# Reading a nanobody interface, swap by swap

The target was an FAD-binding FR-type domain-containing protein from Agrococcus, possibly a single domain of it.

Target sequence: MAGPERVAAVAPRFIELEVLDNQQVSPHIRRVTLGGDEVSAMTPQGFDQWFRFFMRREGQEALRVPKSPSTWFPQYLAMREQHRPWIRNYTVRDFRLDAGELDIDIVCHEDPGPGAAWAMAAERGERAVLLDEGLLYNDDGLEGEILMVGDESVLPAVAGVCGSLEDDARGTVVLEIGHRDDIQEFRRPAGVDIRWVERGSLREGQAALEELRGMRMPEEFGYAYAAGEQQLATGARRHLVRDRGIDKRRITFTGYWKLGKAYVS

Starting nanobody sequence: QVQLVESGGGLVQPGGSLRLSCAASGFSFRDYYMTWVRQAPGKGPEWIAVILPDGTTERTDSTKGRFTISRDNAKNTLYLQMTSLKPEDTALYYCAKPKDDIILELYRGPGTQVTVSS

Predicted starting complex, target first:
């Protein structure tokens, strides 16, 4: 796959955490605050800093994780179902190193998947483990305007990127949202515009793709970040390359999740 | 088109040895970690060993060092050297490569059967 390289996590390791707080910050988004003595071992990197998040399944006595950070995934796949944790990837929503606290936002629908179900049930003291993965965002010093395209799963990444950009940065964010009441406010450069696009009755990702196809591209395009549901991310990249003539080496694209697909196939 | 094809399985007596092979095509073999997994009758999959692009390996404690993973990047081939085989090693053995590390998908081969019986 062409595109900028990821930015590696600083000294990645398994970090044990516990739930400190669990708030419903909007109708379909819960904010879980995590803490513990090991949080200080994680280096804040800003932008879209993300991690593997290991959660105990209901009915398990204890959370078990793979033994090695470097080979965790094949070990995870081979774990027996009765011992295998739920795993989801989450983005740092806020990181308060001096307080030893980390926030994640979890999208929760009426018929929740495992991560959302965990978030809805998790109480103060519930244990979890994370593995820091660094950043997917990497503009690699490219000059010009930034473009981000995503759905509500990308909202924390957008917030982190906006909070990390230089004050004079310019760009556009296209964010598809299922419900206007889940729109968030966050710090951003004055030159970065956010276009919230309601999904309505359209398929996941379609409203964001239609907005992208209809918008005027800046004369000085720099870097694009397309993420969220996999067809949204790939569709955005395809449009930028084929229809707009954008160099694929200026585009990071990542499916955060895939409609109709359970984890571990 | 990614393809993984295992071979080298068969019937072997306890204490015997086998070398499994996994022929890989359709991707840049040297750039990916590769793994062996086995599945015994009536049991879930069990991870056996992994080998990274730089040759670093890790293996499950359950085989007590009897199995060694290796790779030949020039031949796009993954190996599992099995020694001191026991009846509990009877399983379908297959190799796998990462497909997507965000949504956690793998490409897997159809596997090769190893049966350890007297």
């Amino acid at each position: 796959m062409a595109g900028p390289e990821r930015v590696a996590a600083v000294a990645p390791r398994f970090i044990e955490l516990e739930v400190l707080d669990n708030q419903q910050v909007s109708p379909h988004i819960r904010r879980v605050t995590l803490g513990g003595d090991e949080v200080s071992a994680m280096t804040p990197q800003g932008f879209d800093q993300w991690f593997r998040f290991f959660m105990r399944r209901e009915g398990q006595e204890a959370l078990r994780v793979p033994k090695s950070p470097s080979t965790w995934f094949p070990q995870y796949l081979a774990m027996r179902e009765q011992h295998r944790p739920w795993i989801r990837n989450y983005t740092v929503r806020d990181f308060r190193l001096d307080a030893g606290e980390l926030d994640i936002d979890i999208v929760c629908h009426e018929d929740p998947g495992p991560g959302a179900a965990w978030a809805m049930a998790a109480e103060r003291g519930e244990r979890a483990v994370l593995l820091d993965e660094g950043l997917l965002y990497n503009d690699d010093g490219l000059e010009g305007e930034i473009l981000m395209v995503g759905d509500e799963s990308v909202l924390p990444a957008v917030a982190g990127v906006c909070g990390s950009l230089e004050d004079d940065a310019r760009g556009t964010v296209v964010l598809e949202i299922g419900h206007r009441d889940d729109i968030q406010e966050f710090r951003r450069p004055a030159g970065v515009d956010i276009r919230w696009v309601e999904r309505g009755s359209l398929r996941e990702g379609q409203a964001a793709l239609e907005e992208l196809r209809g918008m005027r591209m800046p004369e000085e395009f720099g870097y694009a970040y397309a993420a969220g549901e996999q067809q949204l991310a790939t569709g955005a990249r395809r449009h930028l390359v084929r229809d707009r003539g954008i160099d694929k080496r200026r585009i990071t694209f990542t499916g955060y999740w895939k409609l109709g697909k359970a984890y571990v196939s | 088109q990614v393809q993984l094809v295992e071979s080298g399985g068969g019937l072997v007596q306890p204490g015997g040895s086998l070398r499994l092979s996994c022929a890989a095509s359709g991707f840049s073999f040297r750039d990916y970690y590769m793994t062996w997994v086995r599945q015994a009758p009536g049991k879930g999959p069990e991870w056996i060993a992994v080998i990274l692009p730089d040759g670093t390996t890790e293996r499950t404690d359950s085989t007590k060092g009897r199995f060694t993973i290796s790779r030949d990047n020039a031949k796009n081939t993954l190996y599992l050297q099995m020694t001191s085989l026991k009846p509990e090693d009877t399983a379908l053995y297959y190799c796998a490569k990462p497909k997507d590390d965000i949504i956690l998908e793998l490409y897997r081969g159809p596997g090769t059967q190893v049966t350890v019986s007297s």

The site had two main parts. A target helix carrying Trp72, Phe73, Pro74 and Leu77 offered a largely nonpolar surface. Nearby strands and loops mixed the rings of Trp50, Tyr256 and Trp257 with the positive charges of Arg6, Arg52, Lys258 and Lys261. The binder's three recognition loops, CDR1 to CDR3, all met the helix, as did its framework, while CDR3 also reached the second patch.

All structures and all effects on binding described here came from computation rather than measurement. Residues are numbered sequentially along each chain, without an antibody scheme. Each design was built from, and compared with, the best one so far, called the working design.

## 1. Aspartate 101 to lysine

Swapping aspartate 101 to lysine in CDR3 made predicted affinity fall sharply. The aspartate had formed salt bridges with the target's Arg6 and Arg52, whereas the lysine variant could not be placed reliably. A positive side chain facing two arginines was probably repelled.

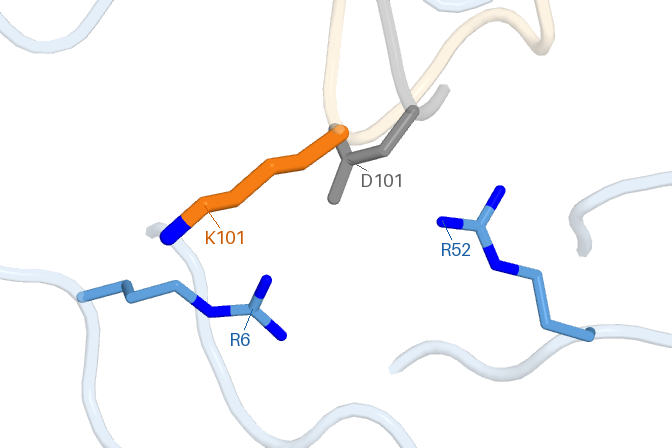
Aspartate 101 to lysine beside target Arg6 and Arg52, with the old side chain in gray, the new one in orange and target residues in blue. In every panel, a dashed line is a polar contact in that particular model; the description keeps to bonds found in a majority of the models.

## 2. Glutamate 58 to phenylalanine, isoleucine 103 to leucine

With glutamate 58 changed to phenylalanine in CDR2 and isoleucine 103 to leucine in CDR3, predicted affinity rose greatly, making this the working design. Glu58 had hydrogen-bonded to target Ser68, Thr71 and Gln75; the new ring lay against Pro74, Gln75 and Ala78. Leu103 kept its predecessor's contact with target Trp257, left Lys258 and added Gly255, Tyr256 and Tyr263.

Better nonpolar packing may explain the gain, though neither swap was tested alone. The rise came even as the binder's Asp101 lost its salt bridges.

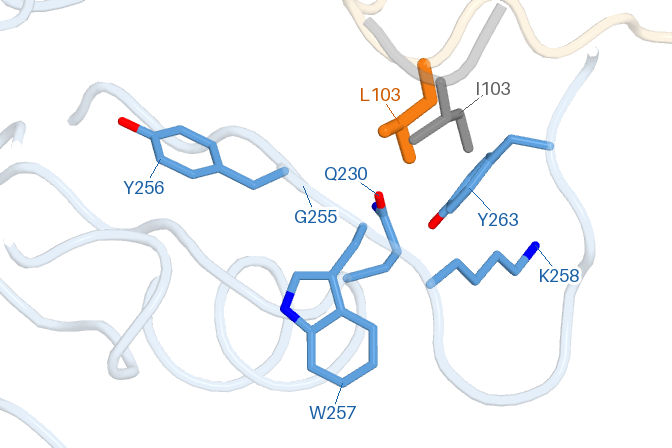
Isoleucine 103 to leucine among target Gly255, Tyr256, Trp257, Lys258 and Tyr263.

## 3. Leucine 52 to isoleucine, isoleucine 102 to asparagine

Pairing leucine 52 to isoleucine in CDR2 with isoleucine 102 to asparagine in CDR3 brought a steep fall in predicted affinity. Leu52 had rested on target Thr71 and Pro74, and Ile102 among target Trp50, Leu136, Thr254 and Tyr256. No dependable complex emerged. A polar amide may have suited that greasy pocket poorly, but the two effects could not be separated.

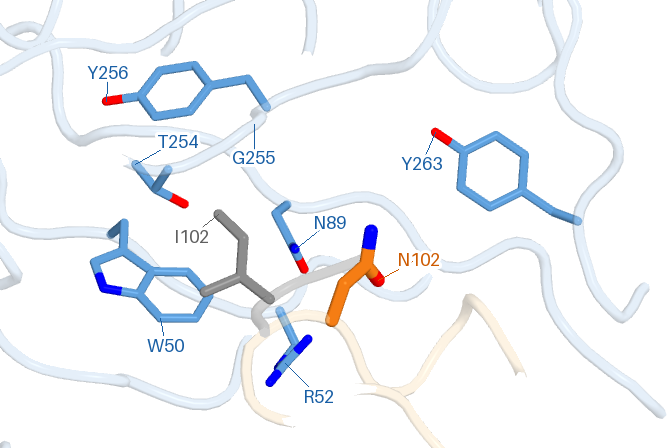
Isoleucine 102 to asparagine near target Trp50, Asn89, Thr254 and Tyr256.

## 4. Leucine 52 to phenylalanine, phenylalanine 58 to methionine

Two CDR2 swaps, leucine 52 to phenylalanine and phenylalanine 58 to methionine, lowered predicted affinity. Phe52 touched target Thr71 and Pro74 just as leucine had, while Met58 held on to Gln75 but lost Pro74 and Ala78. The binder's Tyr33 and Val50 also shed helix contacts. Thinner coverage of the helix was a plausible cause, to which either swap could have contributed.

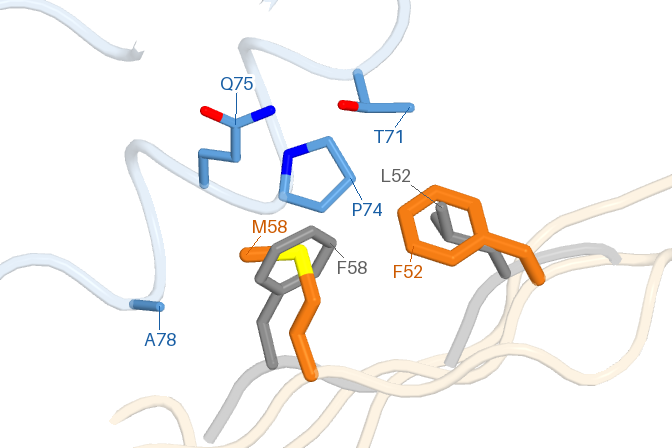
Leucine 52 to phenylalanine and phenylalanine 58 to methionine, with target Thr71, Pro74, Gln75 and Ala78.

## 5. Isoleucine 102 to threonine

When isoleucine 102 was swapped to threonine, predicted affinity dropped heavily, and the binder's placement became uncertain. Threonine branches like isoleucine but is shorter and carries a hydroxyl, so it probably could not replace the nonpolar packing against the target's Trp50 and Leu136.

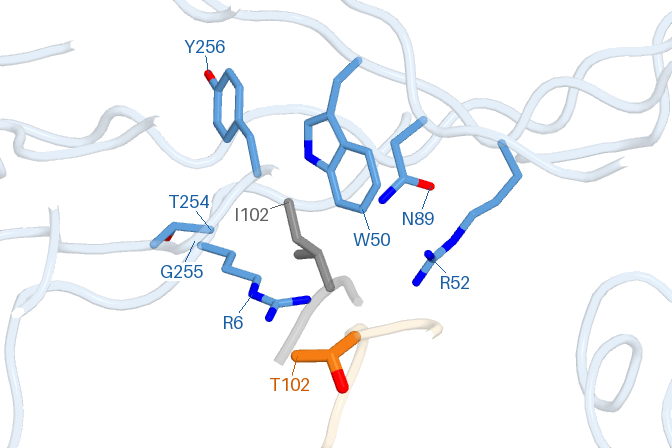
Isoleucine 102 to threonine, overlaid on the earlier design's pose, near target Trp50, Thr254 and Tyr256.

## 6. Lysine 99 to glutamate

Changing lysine 99 to glutamate in CDR3 raised predicted affinity, and the swap joined the working design. Neither side chain touched the target consistently. Elsewhere, the binder's Asp101 regained its salt bridge to target Arg6 and its backbone hydrogen bond to Arg52, and framework Trp47 reached target Val264, although some packing on Phe73 and Tyr256 disappeared. The benefit may have been indirect, with a more negative loop suiting a positive patch.

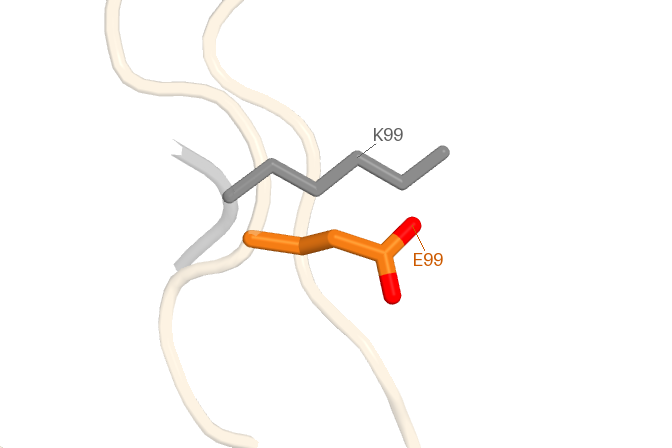
Lysine 99 to glutamate, with no target residue near enough to draw.

## 7. Phenylalanine 58 to tyrosine, leucine 103 to histidine

This design combined phenylalanine 58 to tyrosine with leucine 103 to histidine, and predicted affinity fell a long way. Tyr58 stayed against target Pro74 and Gln75 and added a hydrogen bond to Thr71. His103 bonded to the backbone of target Gly255, but gave up leucine's packing on Trp257 and its backbone bond to Lys261. The new polar contacts apparently did not repay those losses, though this pair alone could not show which swap was responsible.

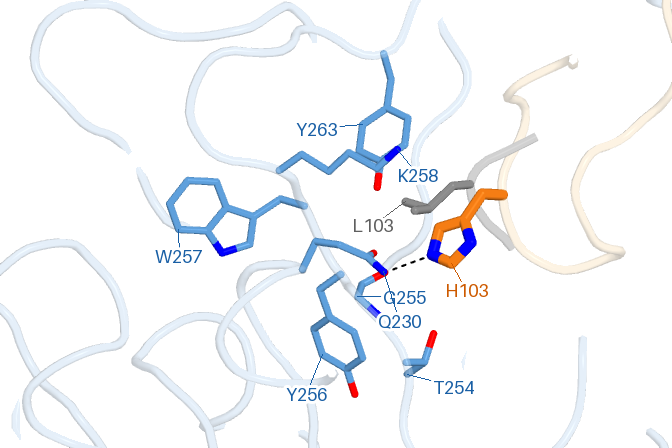
Leucine 103 to histidine beside target Gly255, Tyr256 and Trp257.

## 8. Leucine 104 to histidine, glutamate 105 to serine

The neighbouring CDR3 swaps leucine 104 to histidine and glutamate 105 to serine cut predicted affinity severely. Leu104 had leaned on target Trp72 and Phe73, and Glu105 had formed a salt bridge with target Lys258. The variant had no trustworthy binding position, perhaps because it surrendered a hydrophobic contact and a charge pair at once.

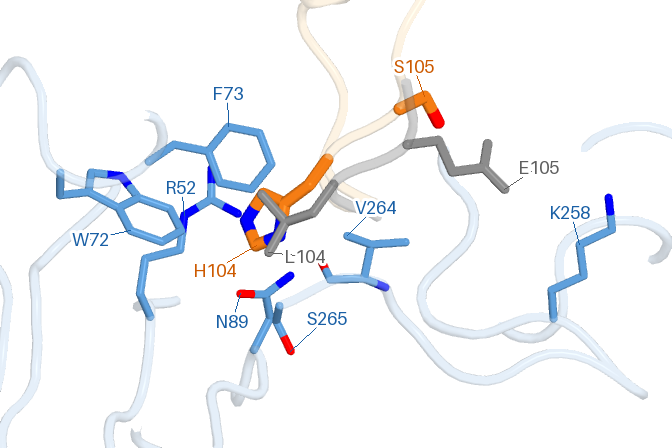
Leucine 104 to histidine and glutamate 105 to serine, with target Trp72, Phe73 and Lys258.

## 9. Valine 50 to leucine

Taking valine 50 to leucine in CDR2 produced a large fall in predicted affinity. Valine had touched target Pro74 and Leu77, but leucine reached only Pro74. Among other changes, the binder's Tyr33 came off Pro74 and its Leu52 off Thr71. The longer, differently branched side chain may have disturbed its neighbours' fit.

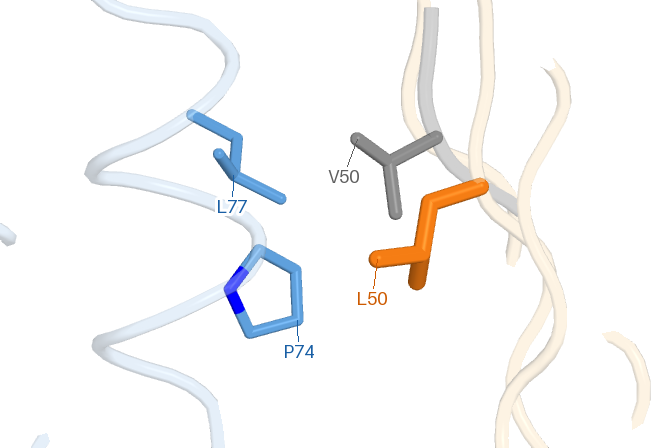
Valine 50 to leucine next to target Pro74 and Leu77.

## 10. Leucine 104 to isoleucine

After the swap of leucine 104 to isoleucine, predicted affinity was far lower. Both isomers sat against target Trp72 and Phe73, while binder Tyr33 gained a contact with Phe73 and binder Leu52 lost one with Thr71. These contacts did not explain so large a fall.

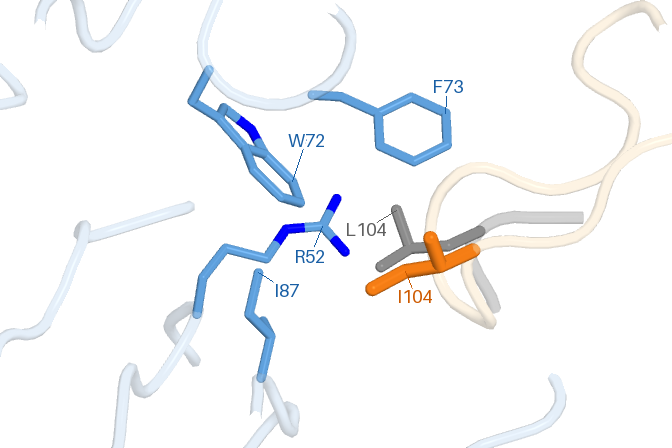
Leucine 104 to isoleucine among target Arg52, Trp72, Phe73 and Ile87.

## 11. Valine 50 to isoleucine

Valine 50 was swapped to isoleucine, and predicted affinity fell. Isoleucine preserved the contacts with target Pro74 and Leu77 and added Ala78, so no lost contact accounted for the result. Together with the leucine variant, it suggested limited room at this position.

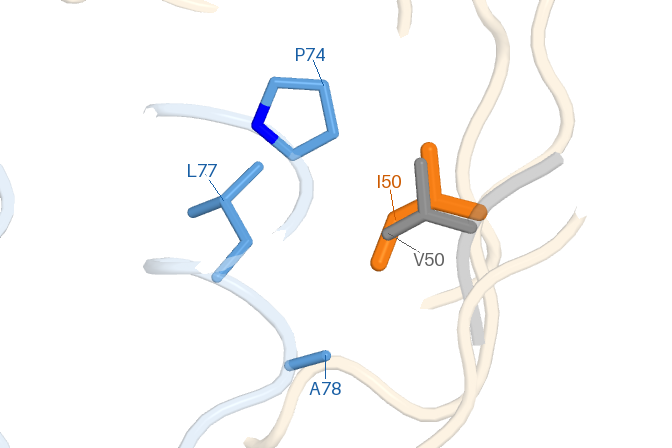
Valine 50 to isoleucine facing target Pro74, Leu77 and Ala78.

## 12. Leucine 106 to phenylalanine

Swapping leucine 106 to phenylalanine in CDR3 sent predicted affinity sharply down. Leucine had only grazed target Phe73 and Leu77, yet with the ring in its place no convincing complex was found. A light contact need not mean spare room, and the rigid ring may have been too bulky.

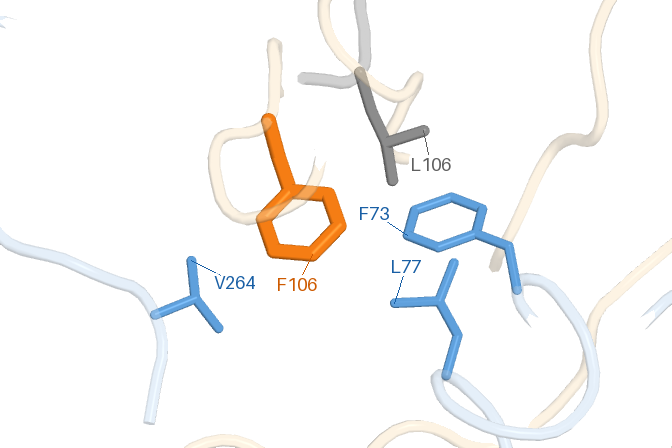
Leucine 106 to phenylalanine near target Phe73, Leu77 and Val264.

## 13. Isoleucine 102 to tryptophan

With isoleucine 102 changed to tryptophan, predicted affinity fell steeply. The indole kept contact with target Trp50 and Leu136, lost Arg6 and Thr254, and spread over Asn89, Gly255 and Tyr256, hydrogen-bonding to the backbone of the last. Those additions did not explain the fall, but the pocket may have needed isoleucine's compact shape as well as its nonpolar character.

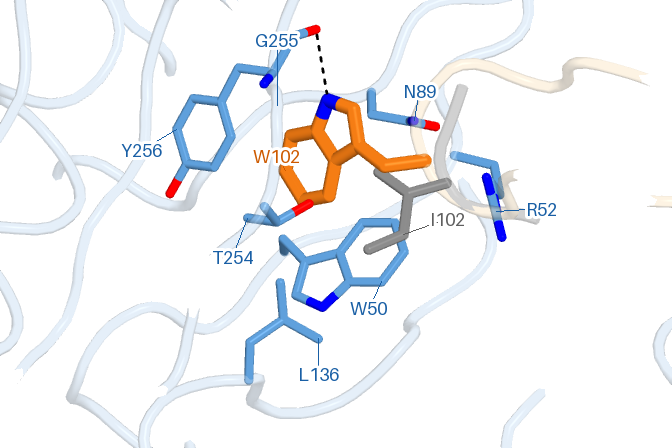
Isoleucine 102 to tryptophan among target Trp50, Asn89, Leu136 and Tyr256.

## 14. Tyrosine 33 to phenylalanine

In CDR1, tyrosine 33 to phenylalanine gave a rise in predicted affinity and was carried into the working design. Tyrosine had touched only target Pro74, whereas phenylalanine met Phe73, Pro74 and Leu77. Removing the hydroxyl probably let the ring settle more fully on this nonpolar face.

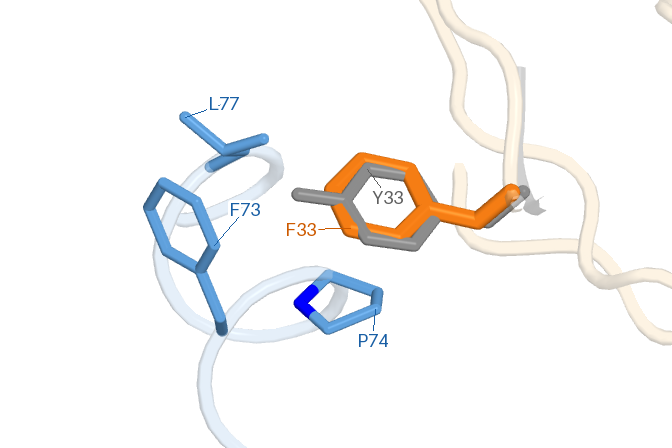
Tyrosine 33 to phenylalanine beside target Phe73, Pro74 and Leu77.

## 15. Phenylalanine 58 to tyrosine

On its own, phenylalanine 58 to tyrosine left predicted affinity essentially unchanged, so the working design kept phenylalanine. Both rings covered target Pro74 and Gln75, and tyrosine traded packing on Thr71 for a hydrogen bond to it. This pointed to binder His103 as the likelier problem in design 7, although position 33 had changed in between.

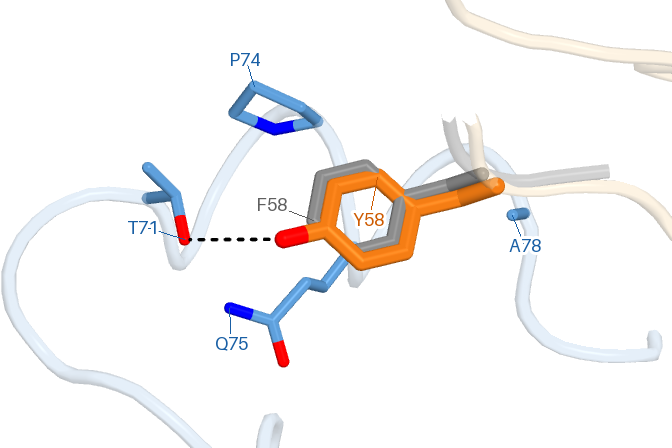
Phenylalanine 58 to tyrosine with target Thr71, Pro74, Gln75 and Ala78.

## 16. Isoleucine 102 to serine

Changing isoleucine 102 to serine caused a major drop in predicted affinity. Isoleucine's packing on target Trp50 and Thr254 and its backbone bond to Asn89 vanished, and serine merely brushed Gln230 and Gly255. The binder shifted and found other contacts, but its Asp101 left target Arg6 and its Leu103 left Trp257. A small polar residue seemed unable to anchor the loop.

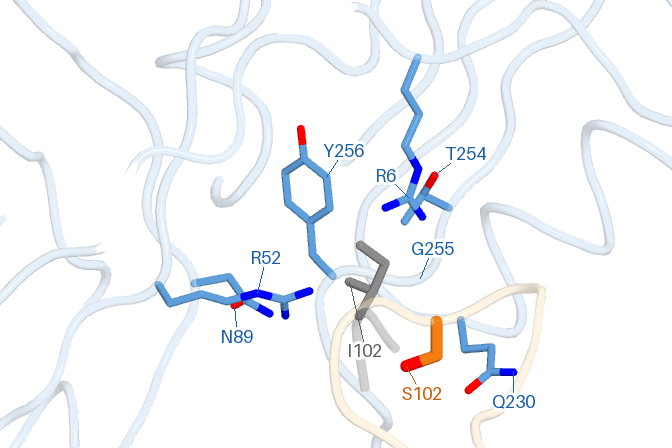
Isoleucine 102 to serine near target Asn89, Gln230, Thr254 and Gly255.

## 17. Leucine 104 to tyrosine, leucine 106 to phenylalanine

Together, leucine 104 to tyrosine and leucine 106 to phenylalanine greatly reduced predicted affinity. Both leucines had touched target Phe73, and neither replacement did. Tyr104 lay instead by target Pro66, Lys67 and Met79, bonding to the Val65 backbone, while Phe106 moved to Pro74 and Gln75. The rings may not have fitted the original sites. Phe106 had already fared badly alone, so tyrosine's share remained unclear.

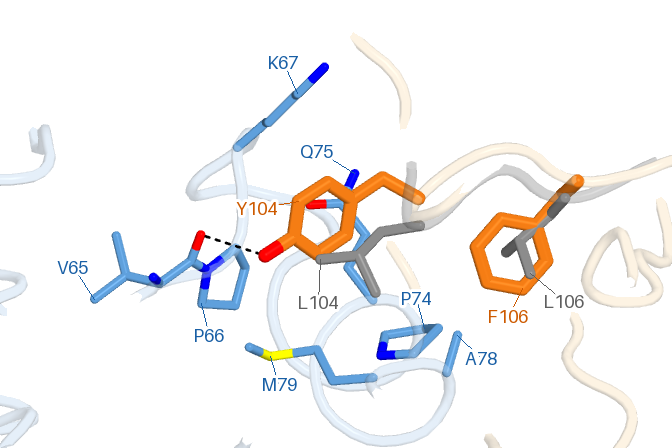
Leucine 104 to tyrosine and leucine 106 to phenylalanine, with the old binder overlaid on the new pose, near target Val65, Pro66, Lys67, Pro74 and Gln75.

## What this target wants from a binder

Design 14 ranked highest, with predicted affinity far above that of the start. It carried tyrosine 33 to phenylalanine, glutamate 58 to phenylalanine, lysine 99 to glutamate and isoleucine 103 to leucine.

Final nanobody sequence: QVQLVESGGGLVQPGGSLRLSCAASGFSFRDYFMTWVRQAPGKGPEWIAVILPDGTTFRTDSTKGRFTISRDNAKNTLYLQMTSLKPEDTALYYCAKPEDDILLELYRGPGTQVTVSS

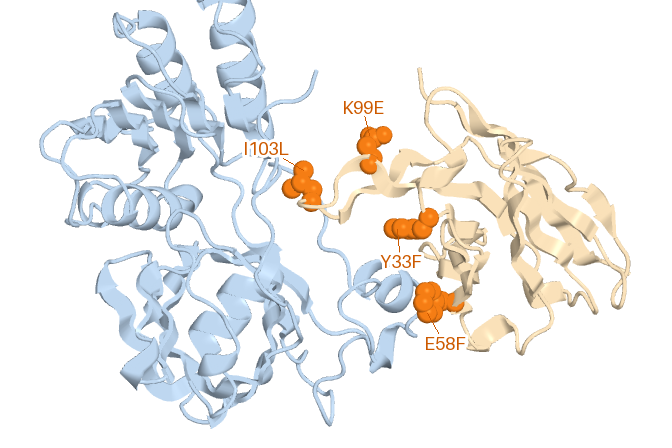
The whole final complex, with the target in pale blue, the binder in pale orange and side chains that differ from the start as orange spheres.

Against the target helix around Phe73, Pro74 and Leu77, the predictions favored a closely fitted nonpolar surface. On the binder, that meant phenylalanine at 33, phenylalanine or tyrosine at 58 and a small valine at 50, supported by Trp47 and Leu52. Leucines at 104 and 106 completed the cover over the target's Trp72 and Phe73.

At the second patch, they favored aliphatic anchors flanked by negative charge. Binder Ile102 sat against target Trp50 and Thr254 and tolerated none of the replacements tried, while binder Leu103 rested on target Trp257. The binder's Asp101 paired with target Arg6 and Arg52, and its Glu105 with target Lys258. Glutamate was preferred to lysine at 99 even without a steady contact.

The changes to avoid, by these predictions, were positive charge facing the arginines, polar replacements for the CDR3 anchors, extra bulk at binder positions 50, 102 and 106, and altered branching at 104. Matching shape and charge appeared to matter more than adding another contact or hydrogen bond.